The binder covers a surface of its target, a VOC domain-containing protein from Bacillaceae, where two helical segments lie alongside loops and short stretches of strand. This surface mixes nonpolar side chains with charged ones and with backbone groups available for hydrogen bonding.

Target sequence: MAFKIELFVIDLHQSIHFYQEILGCSLMKQGENSALFKNEDTFLLLTGESILDEDHYFKKRNLANKGVGVELILSVDDVNDHYEQITKVALGVIESPIKHQSWGATDFRVIDPDGYYIRLTSKG

The starting design is a 69-residue minibinder that meets this surface with its second and third helices.

Starting sequence: MSAERKRELARELARENRIPYEQALNMVEMLHRRLKKKGYSEEELAAIIREKVGYLAQADHRVAARLNQ

In silico complex, binder last:
């Protein structure tokens, strides 16, 4: 049994550049209306939402509230280095600044162009 | 690409994308570092960096606007 996450996005090219250049995700394959990222054992599929017809479950539910109740968690090798780079190139995407948590983790949070919520956190 | 050429490109991109010069320069340097070993001509490299900066600036503005709601 395996997990893959699919995100429906308004502008596929914008999202590809966000995940690749801002978050440092590895682009594995790109199609006409989709892009597959692989980082270690996980897969993230970005799909242009224009392929959804009017009968699709997400179309009926109004895509204005994408990802409500879901947080994507990226465990990275050097969370401070990621934070520093993002503040230099895209400060506007940072929703929650970097913080050393009382339980030992160091994390911060960003929003992607579609409103998907992402936490970058230390490994271990 | 030379340091002067990167600064020139960053000035153009800051104006075109309505972002601070330092932000544009950081984007140019980041992208140049990742792309320089891929065999592009100087013209191709500049064109690719310009395109990517456009997408990154749009994403930054879109999310910033979303967070200010």
């Amino acid at each position: 049994m395996a997990f893959k996450i699919e995100l429906f996005v308004i502008d596929l090219h914008q999202s590809i550049h966000f995940y690749q250049e801002i978050l440092g995700c590895s682009l594995m394959k790109q199609g006409e209306n989709s892009a597959l990222f692989k980082n270690e054992d996980t897969f993230l599929l970005l799909t242009g939402e224009s392929i959804l017809d009017e009968d699709h479950y997400f179309k009926k539910r109004n895509l204005a509230n994408k990802g409500v109740g879901v947080e994507l968690i990226l465990s990275v090798d050097d969370v401070n280095d990621h934070y520093e780079q993002i503040t230099k190139v895209a400060l506007g995407v940072i929703e929650s600044p970097i913080k050393h948590q009382s339980w030992g983790a160091t994390d911060f949070r960003v929003i992607d162009p579609d409103g998907y919520y992402i936490r970058l956190t230390s490994k271990g | 690409m030379s340091a002067e050429r990167k600064r020139e490109l960053a000035r153009e991109l800051a104006r075109e994308n309505r972002i601070p010069y330092e932000q544009a320069l950081n984007m140019v340097e980041m992208l140049h570092r990742r792309l320089k070993k891929k065999g592009y001509s100087e013209e191709e490299l500049a064109a690719i960096i310009r395109e990517k900066v456009g997408y990154l600036a749009q994403a930054d503005h879109r999310v910033a606007a979303r967070l200010n709601q």

Every structure described here, like every gain, loss or lack of change in binding, comes from computation and not from measurement. Each mutant is made from, and compared with, the best design so far, called the working design.

## Mutant 1: L67R

L67R is predicted to impair binding severely. Leu67, near the end of the binder's third helix, rests against target Glu95. Arginine might seem a natural partner for that acid, but the mutant cannot be placed reliably on the target. A nearby opposite charge does not guarantee a useful pairing.

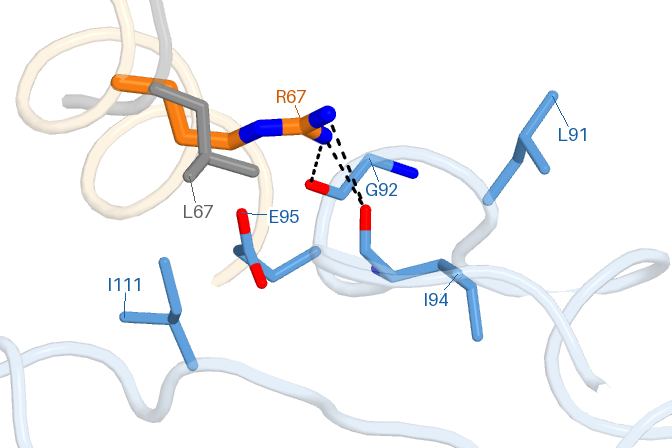
L67R near target Gly92, Ile94, Glu95 and Ile111, with the old side chain gray, the new one orange and target residues blue. These views use one predicted model apiece and draw its polar contacts as dashes; only those that persist from model to model count as bonds in the text.

## Mutant 2: V63F

With V63F, predicted binding is much weaker. Val63, on the binder's third helix, nestles against target Val93, Ile111 and Asp112. Phenylalanine keeps the position nonpolar, yet no convincing complex forms, which suggests that its rigid ring is too large for the space.

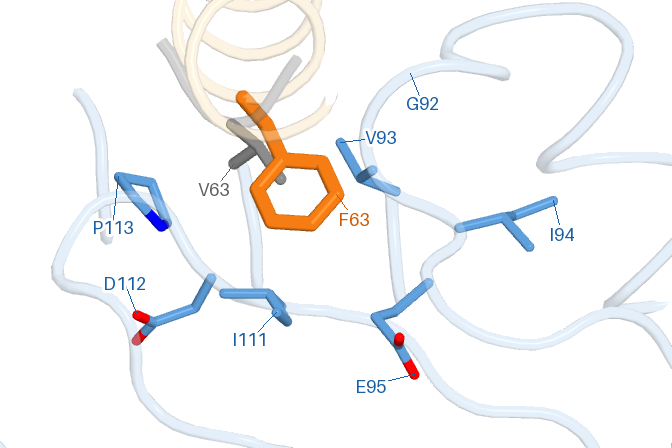
V63F beside target Val93, Ile111 and Asp112.

## Mutant 3: R34E

Computed binding goes down sharply with R34E. From the binder's second helix, Arg34 lies against target Glu21, forming a salt bridge to its side chain and a hydrogen bond to its backbone. Glutamate probably turns this attraction into repulsion, and the mutant has no well-defined binding mode.

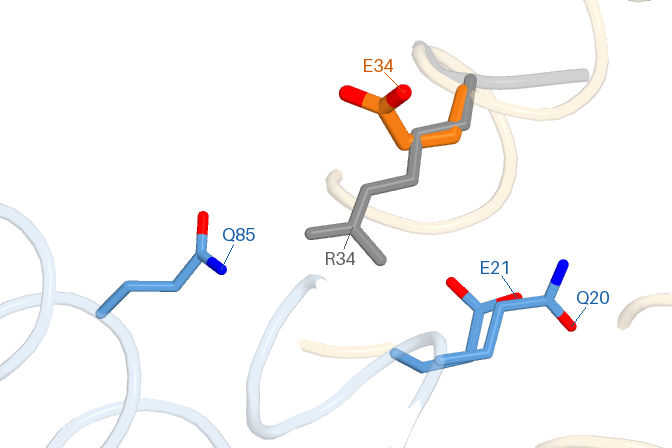
R34E laid onto the working design's pose, with target Gln20, Glu21 and Gln85.

## Mutant 4: V63I

V63I is predicted to improve binding. Isoleucine keeps valine's contacts with target Val93, Ile111 and Asp112 and also reaches Phe18 and Pro113. Nearby, binder Arg66 gains packing against target Asp114, and binder Leu67 against target Ile111. An extra carbon appears to fill space that cannot accommodate a whole ring. V63I enters the working design.

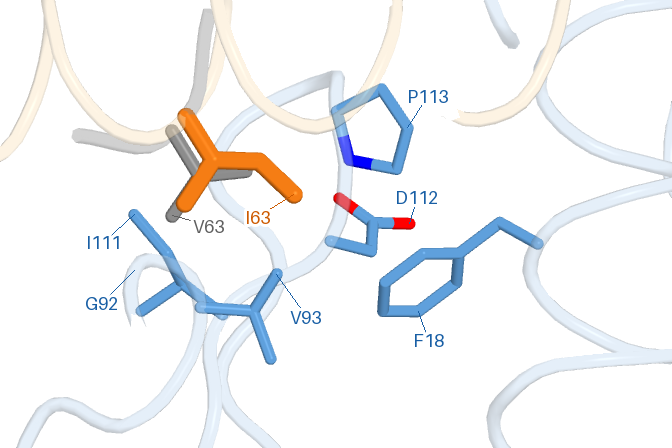
V63I among target Phe18, Val93, Ile111, Asp112 and Pro113.

## Mutant 5: K37D

The K37D mutant underperforms in silico. Position 37 lies in a binder loop, where neither lysine nor aspartate makes a persistent contact with the target, so the contacts do not explain the loss. Lysine stays.

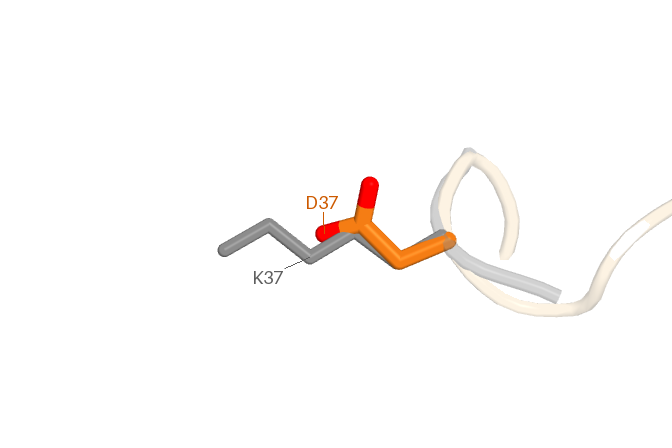
K37D, with no target residue close enough to be drawn.

## Mutant 6: M30Q

Predicted affinity is far lower for M30Q. Met30, on the binder's second helix, makes a hydrophobic contact with target Val89, whereas the glutamine mutant finds no dependable placement. The side chains are similar in length, so the likely problem is a polar amide pressed against a valine side chain that cannot form hydrogen bonds.

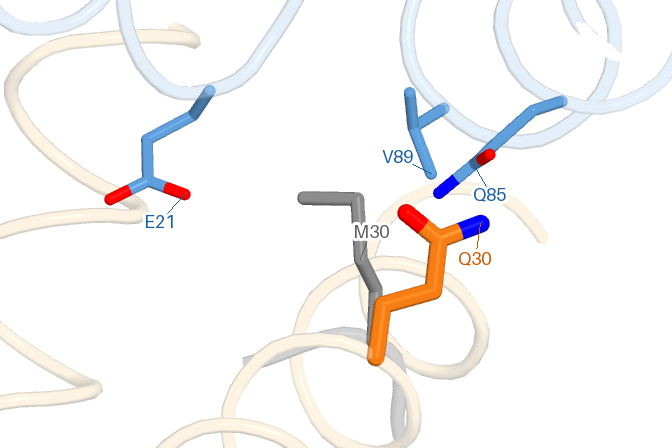
M30Q superimposed on the working design's pose, near target Glu21, Gln85 and Val89.

## Mutant 7: M30F

M30F makes computed binding go down. The ring keeps the contact with target Val89 and adds Glu21 and Gln85, but binder Arg34 loses its hydrogen bond to the target's Glu21 backbone. The loss is milder than with glutamine, suggesting that this site prefers a nonpolar group flexible enough to leave its neighbors undisturbed.

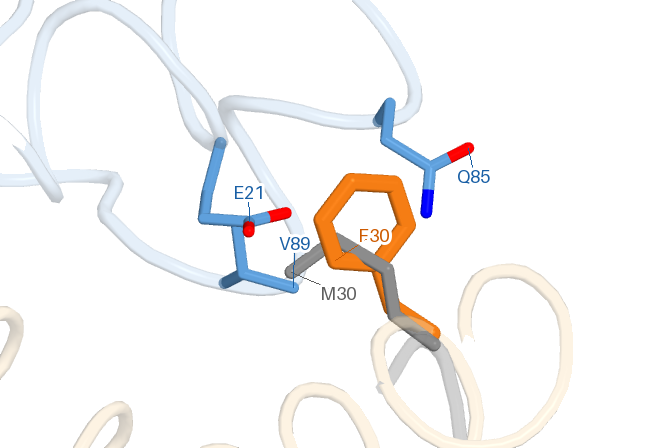
M30F with target Glu21, Gln85 and Val89.

## Mutant 8: R66T

R66T underperforms in silico by a wide margin. Arg66, on the binder's third helix, hydrogen-bonds to the backbone of target Pro113 and Asp114 and lies against Asp114 and Gly115. Threonine can also donate a hydrogen bond but is probably too short to reach this loop, and the mutant's position on the target becomes uncertain.

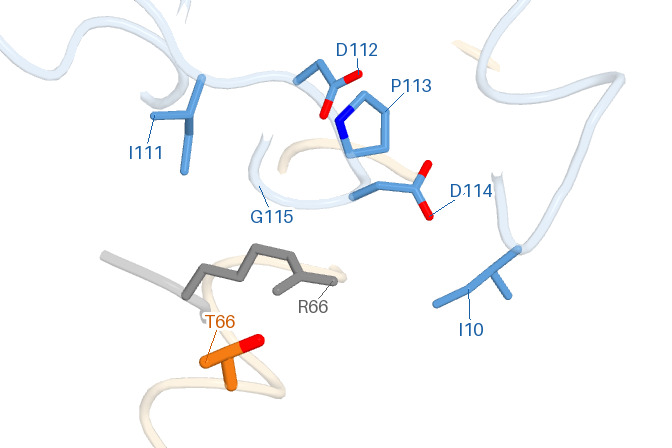
R66T laid onto the working design's pose, beside target Pro113, Asp114 and Gly115.

## Mutant 9: D60F

Predicted binding is much weaker with D60F. Asp60, on the binder's third helix, only grazes target Ala90, Gly92 and Val93. Phenylalanine contacts target Phe18, Val93, Asp112 and Pro113, but the binder now sits differently on the target. The ring may gain its packing at the expense of the wider interface. The working design still carries V63I alone.

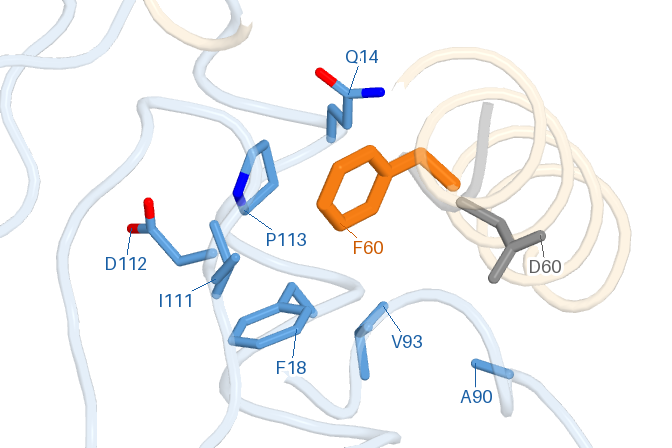
D60F with target Phe18, Ala90, Val93, Asp112 and Pro113.

## Mutant 10: R66V

R66V is predicted to impair binding greatly. Valine's side chain has no donor to replace the hydrogen bonds from binder Arg66 to the backbone of target Pro113 and Asp114. It is also less suited to a helix, and either effect could explain why no reliable complex emerges.

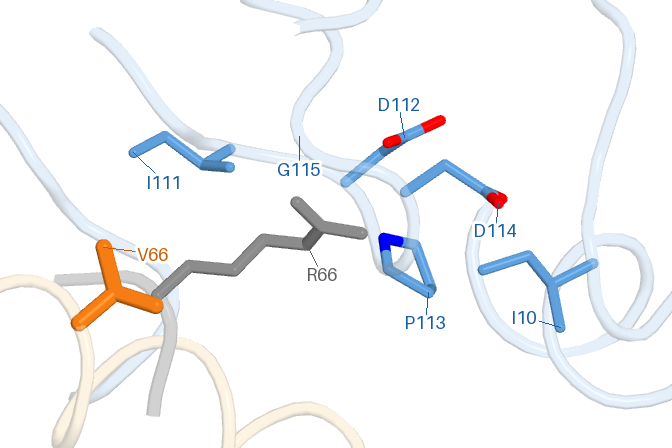
R66V near target Pro113, Asp114 and Gly115.

## Mutant 11: R66D

For R66D, computed binding goes down steeply, and the bound arrangement is left unresolved. Aspartate cannot donate arginine's hydrogen bonds, and it would bring negative charge near target Asp112 and Asp114. Polar, nonpolar and acidic replacements have all fared poorly, pointing to a need for arginine's reach and positively charged donor group.

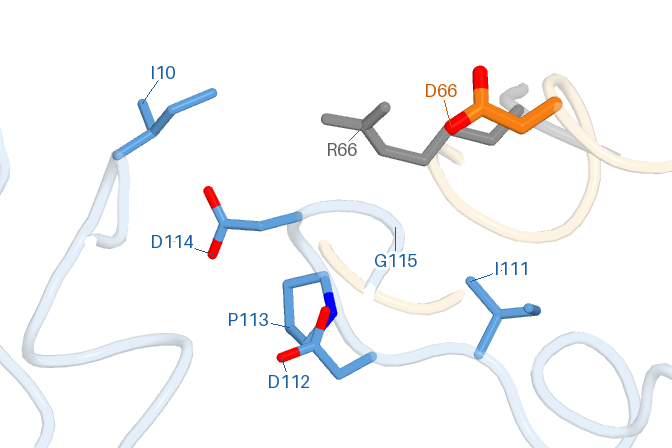
R66D beside target Asp112, Pro113, Asp114 and Gly115.

## Mutant 12: Q23W

The Q23W mutant has far lower predicted affinity. Gln23, on the binder's second helix, touches target Val89 and hydrogen-bonds to its backbone. Tryptophan offers more nonpolar surface but yields no clear binding mode. Its bulky ring presumably cannot reproduce the geometry of the slender amide.

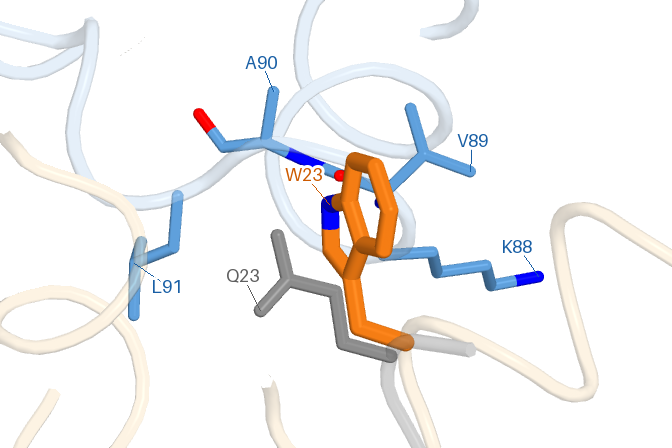
Q23W superimposed on the working design's pose, with target Lys88, Val89 and Ala90.

## Mutant 13: L67R

Made now alongside binder Ile63, L67R outperforms the working design in silico. Leucine contacts target Glu95 and Ile111; arginine keeps the Ile111 contact and hydrogen-bonds to the backbone of target Gly92 and Ile94. Binder Gln58 also gains a hydrogen bond to target Gln14, while binder Ala59 loses its packing there and binder Arg66 loses its bond to target Pro113.

This sequence differs from mutant 1 only by V63I, so the fuller packing of isoleucine may steady the helix enough for arginine to find its partners. The working design becomes V63I/L67R.

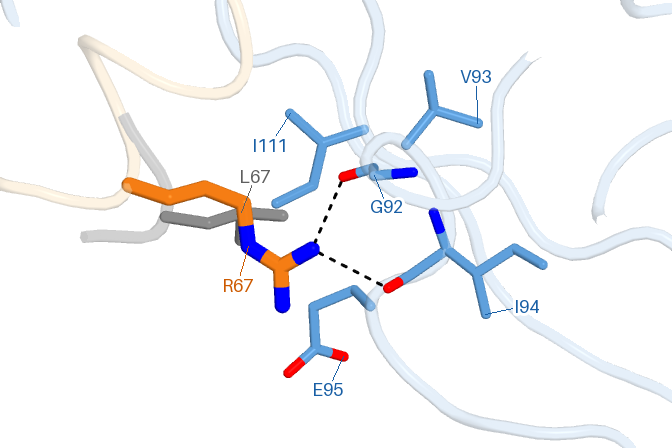
L67R with target Gly92, Ile94, Glu95 and Ile111.

## Mutant 14: K52S

K52S leaves predicted binding much weaker. Lys52, on the binder's third helix, lies against target His17 and forms a salt bridge with target Glu21. Serine instead hydrogen-bonds to His17, and binder Met30 gains contact with Glu21, but these additions apparently cannot replace the charge pair.

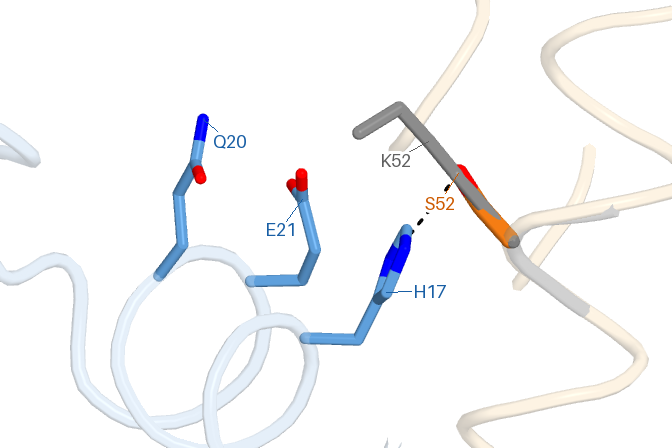
K52S near target His17, Gln20 and Glu21.

## Mutant 15: A59L

Computed binding goes down heavily with A59L. Ala59, on the binder's third helix, merely brushes target Gln14 and Pro113, which might suggest room to grow. Yet the leucine mutant has no trustworthy placement. A small residue may be what lets the helix approach the target closely.

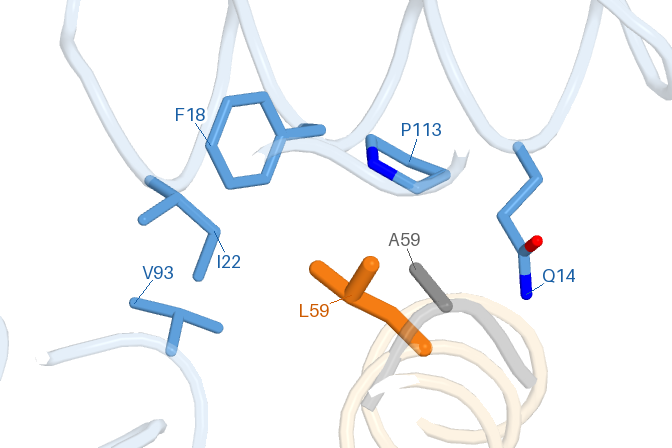
A59L among target Gln14, Phe18 and Pro113.

## Mutant 16: N26Q

N26Q is predicted to impair binding substantially. Asn26, on the binder's second helix, touches target Lys88 and hydrogen-bonds to its backbone. Glutamine preserves the packing but loses the bond, probably because its extra methylene carries the same amide out of position.

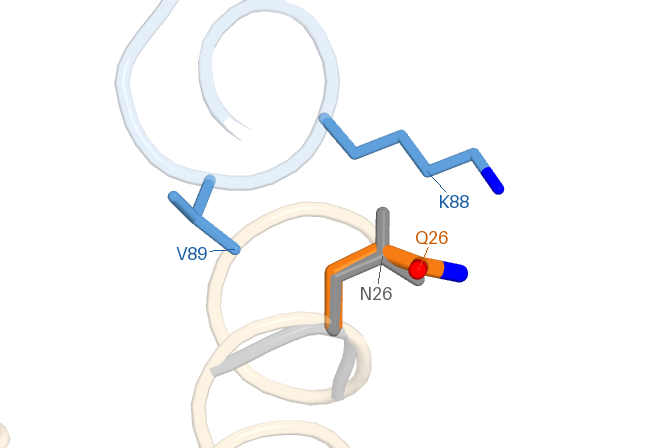
N26Q beside target Lys88 and Val89.

## Mutant 17: D60F

In the V63I/L67R background, D60F gives far higher predicted affinity. Where aspartate skims target Ala90, Gly92 and Val93, phenylalanine settles against target Phe18, Ile22, Ala90 and Val93. Covering this nonpolar patch with a ring in place of a charge is the likely benefit.

Only L67R distinguishes this sequence from mutant 9, which sits differently on the target. The backbone hydrogen bonds made by binder Arg67 may hold the helix where the ring fits well. D60F is carried forward.

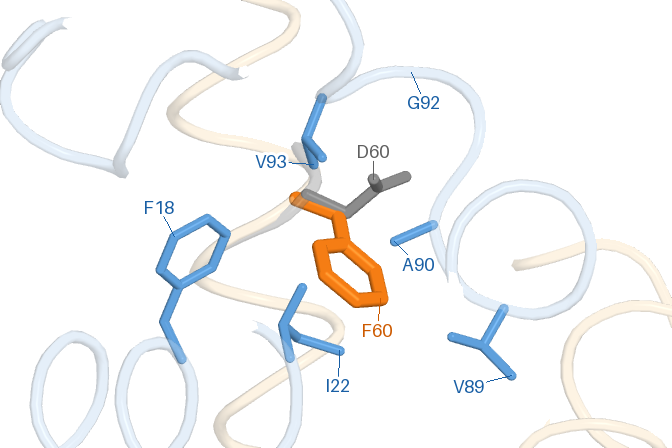
D60F with target Phe18, Ile22, Ala90 and Val93.

## Mutant 18: I63G

I63G underperforms badly in silico. Glycine removes the side chain that contacts target Phe18, Val93, Ile111, Asp112 and Pro113, and no well-defined complex remains. An unfilled space and a more flexible helix could both contribute.

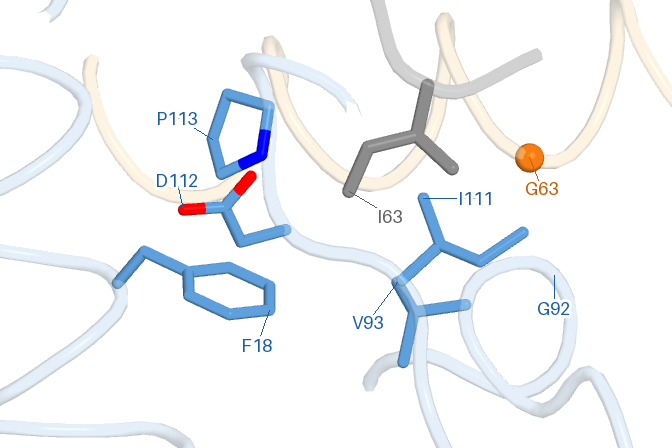
I63G laid onto the working design's pose, near target Phe18, Val93, Ile111 and Pro113.

## Mutant 19: I63V

With I63V, predicted binding is essentially unchanged. Valine retains contact with target Val93, Ile111 and Asp112 but gives up Phe18 and Pro113. Perhaps in compensation, binder Arg62 gains a hydrogen bond to the backbone of target Pro113 and a salt bridge with target Asp114. Isoleucine's extra carbon seems to matter less once binder Phe60 and Arg67 are present. The working design keeps Ile63.

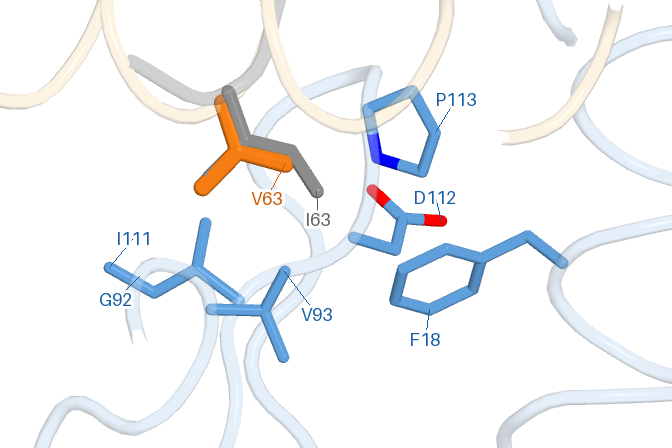
I63V among target Phe18, Val93, Ile111, Asp112 and Pro113.

## The resulting design

The best design overall is D60F/V63I/L67R, from mutant 17. Its interface is modelled with confidence, and its predicted binding is far stronger than that of the starting design.

Final sequence: MSAERKRELARELARENRIPYEQALNMVEMLHRRLKKKGYSEEELAAIIREKVGYLAQAFHRIAARRNQ

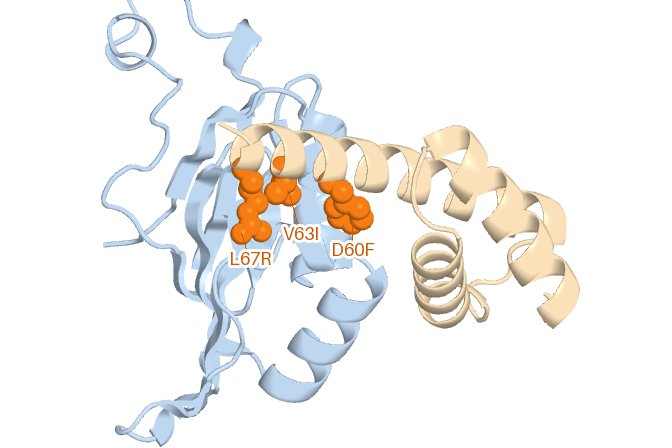
The whole final complex, with the target pale blue, the binder pale orange and side chains that differ from the start as orange spheres.

The predictions favor a nonpolar center on the binder's third helix. Phenylalanine at binder position 60 covers target Phe18, Ile22, Ala90 and Val93, although it helps only in the background containing binder Arg67. Binder position 63 suits a medium, branched side chain against target Val93 and Ile111: isoleucine, or equally valine in the final background. Binder position 59 does better with alanine than with leucine, and on the second helix, flexible Met30 suits target Val89.

Around this center, the predictions favor polar side chains of the appropriate reach, many directed at the target's backbone. Binder Arg66 bonds to target Pro113 and Asp114, binder Arg67 to target Gly92 and Ile94, and binder Gln23 and Asn26 to target Val89 and Lys88, respectively. Target Glu21 calls for positive charge, supplied by binder Arg34 and Lys52.

The binder changes they disfavor are removing those positive charges, shortening Arg66, lengthening Asn26, putting glycine at 63, glutamine at 30 or aspartate at 37, and placing large rings at 23, 30 or 63. Because L67R and D60F each reverse their computed effect between backgrounds, these preferences are best applied together, with nonpolar packing at the center supported by backbone hydrogen bonds and salt bridges around it.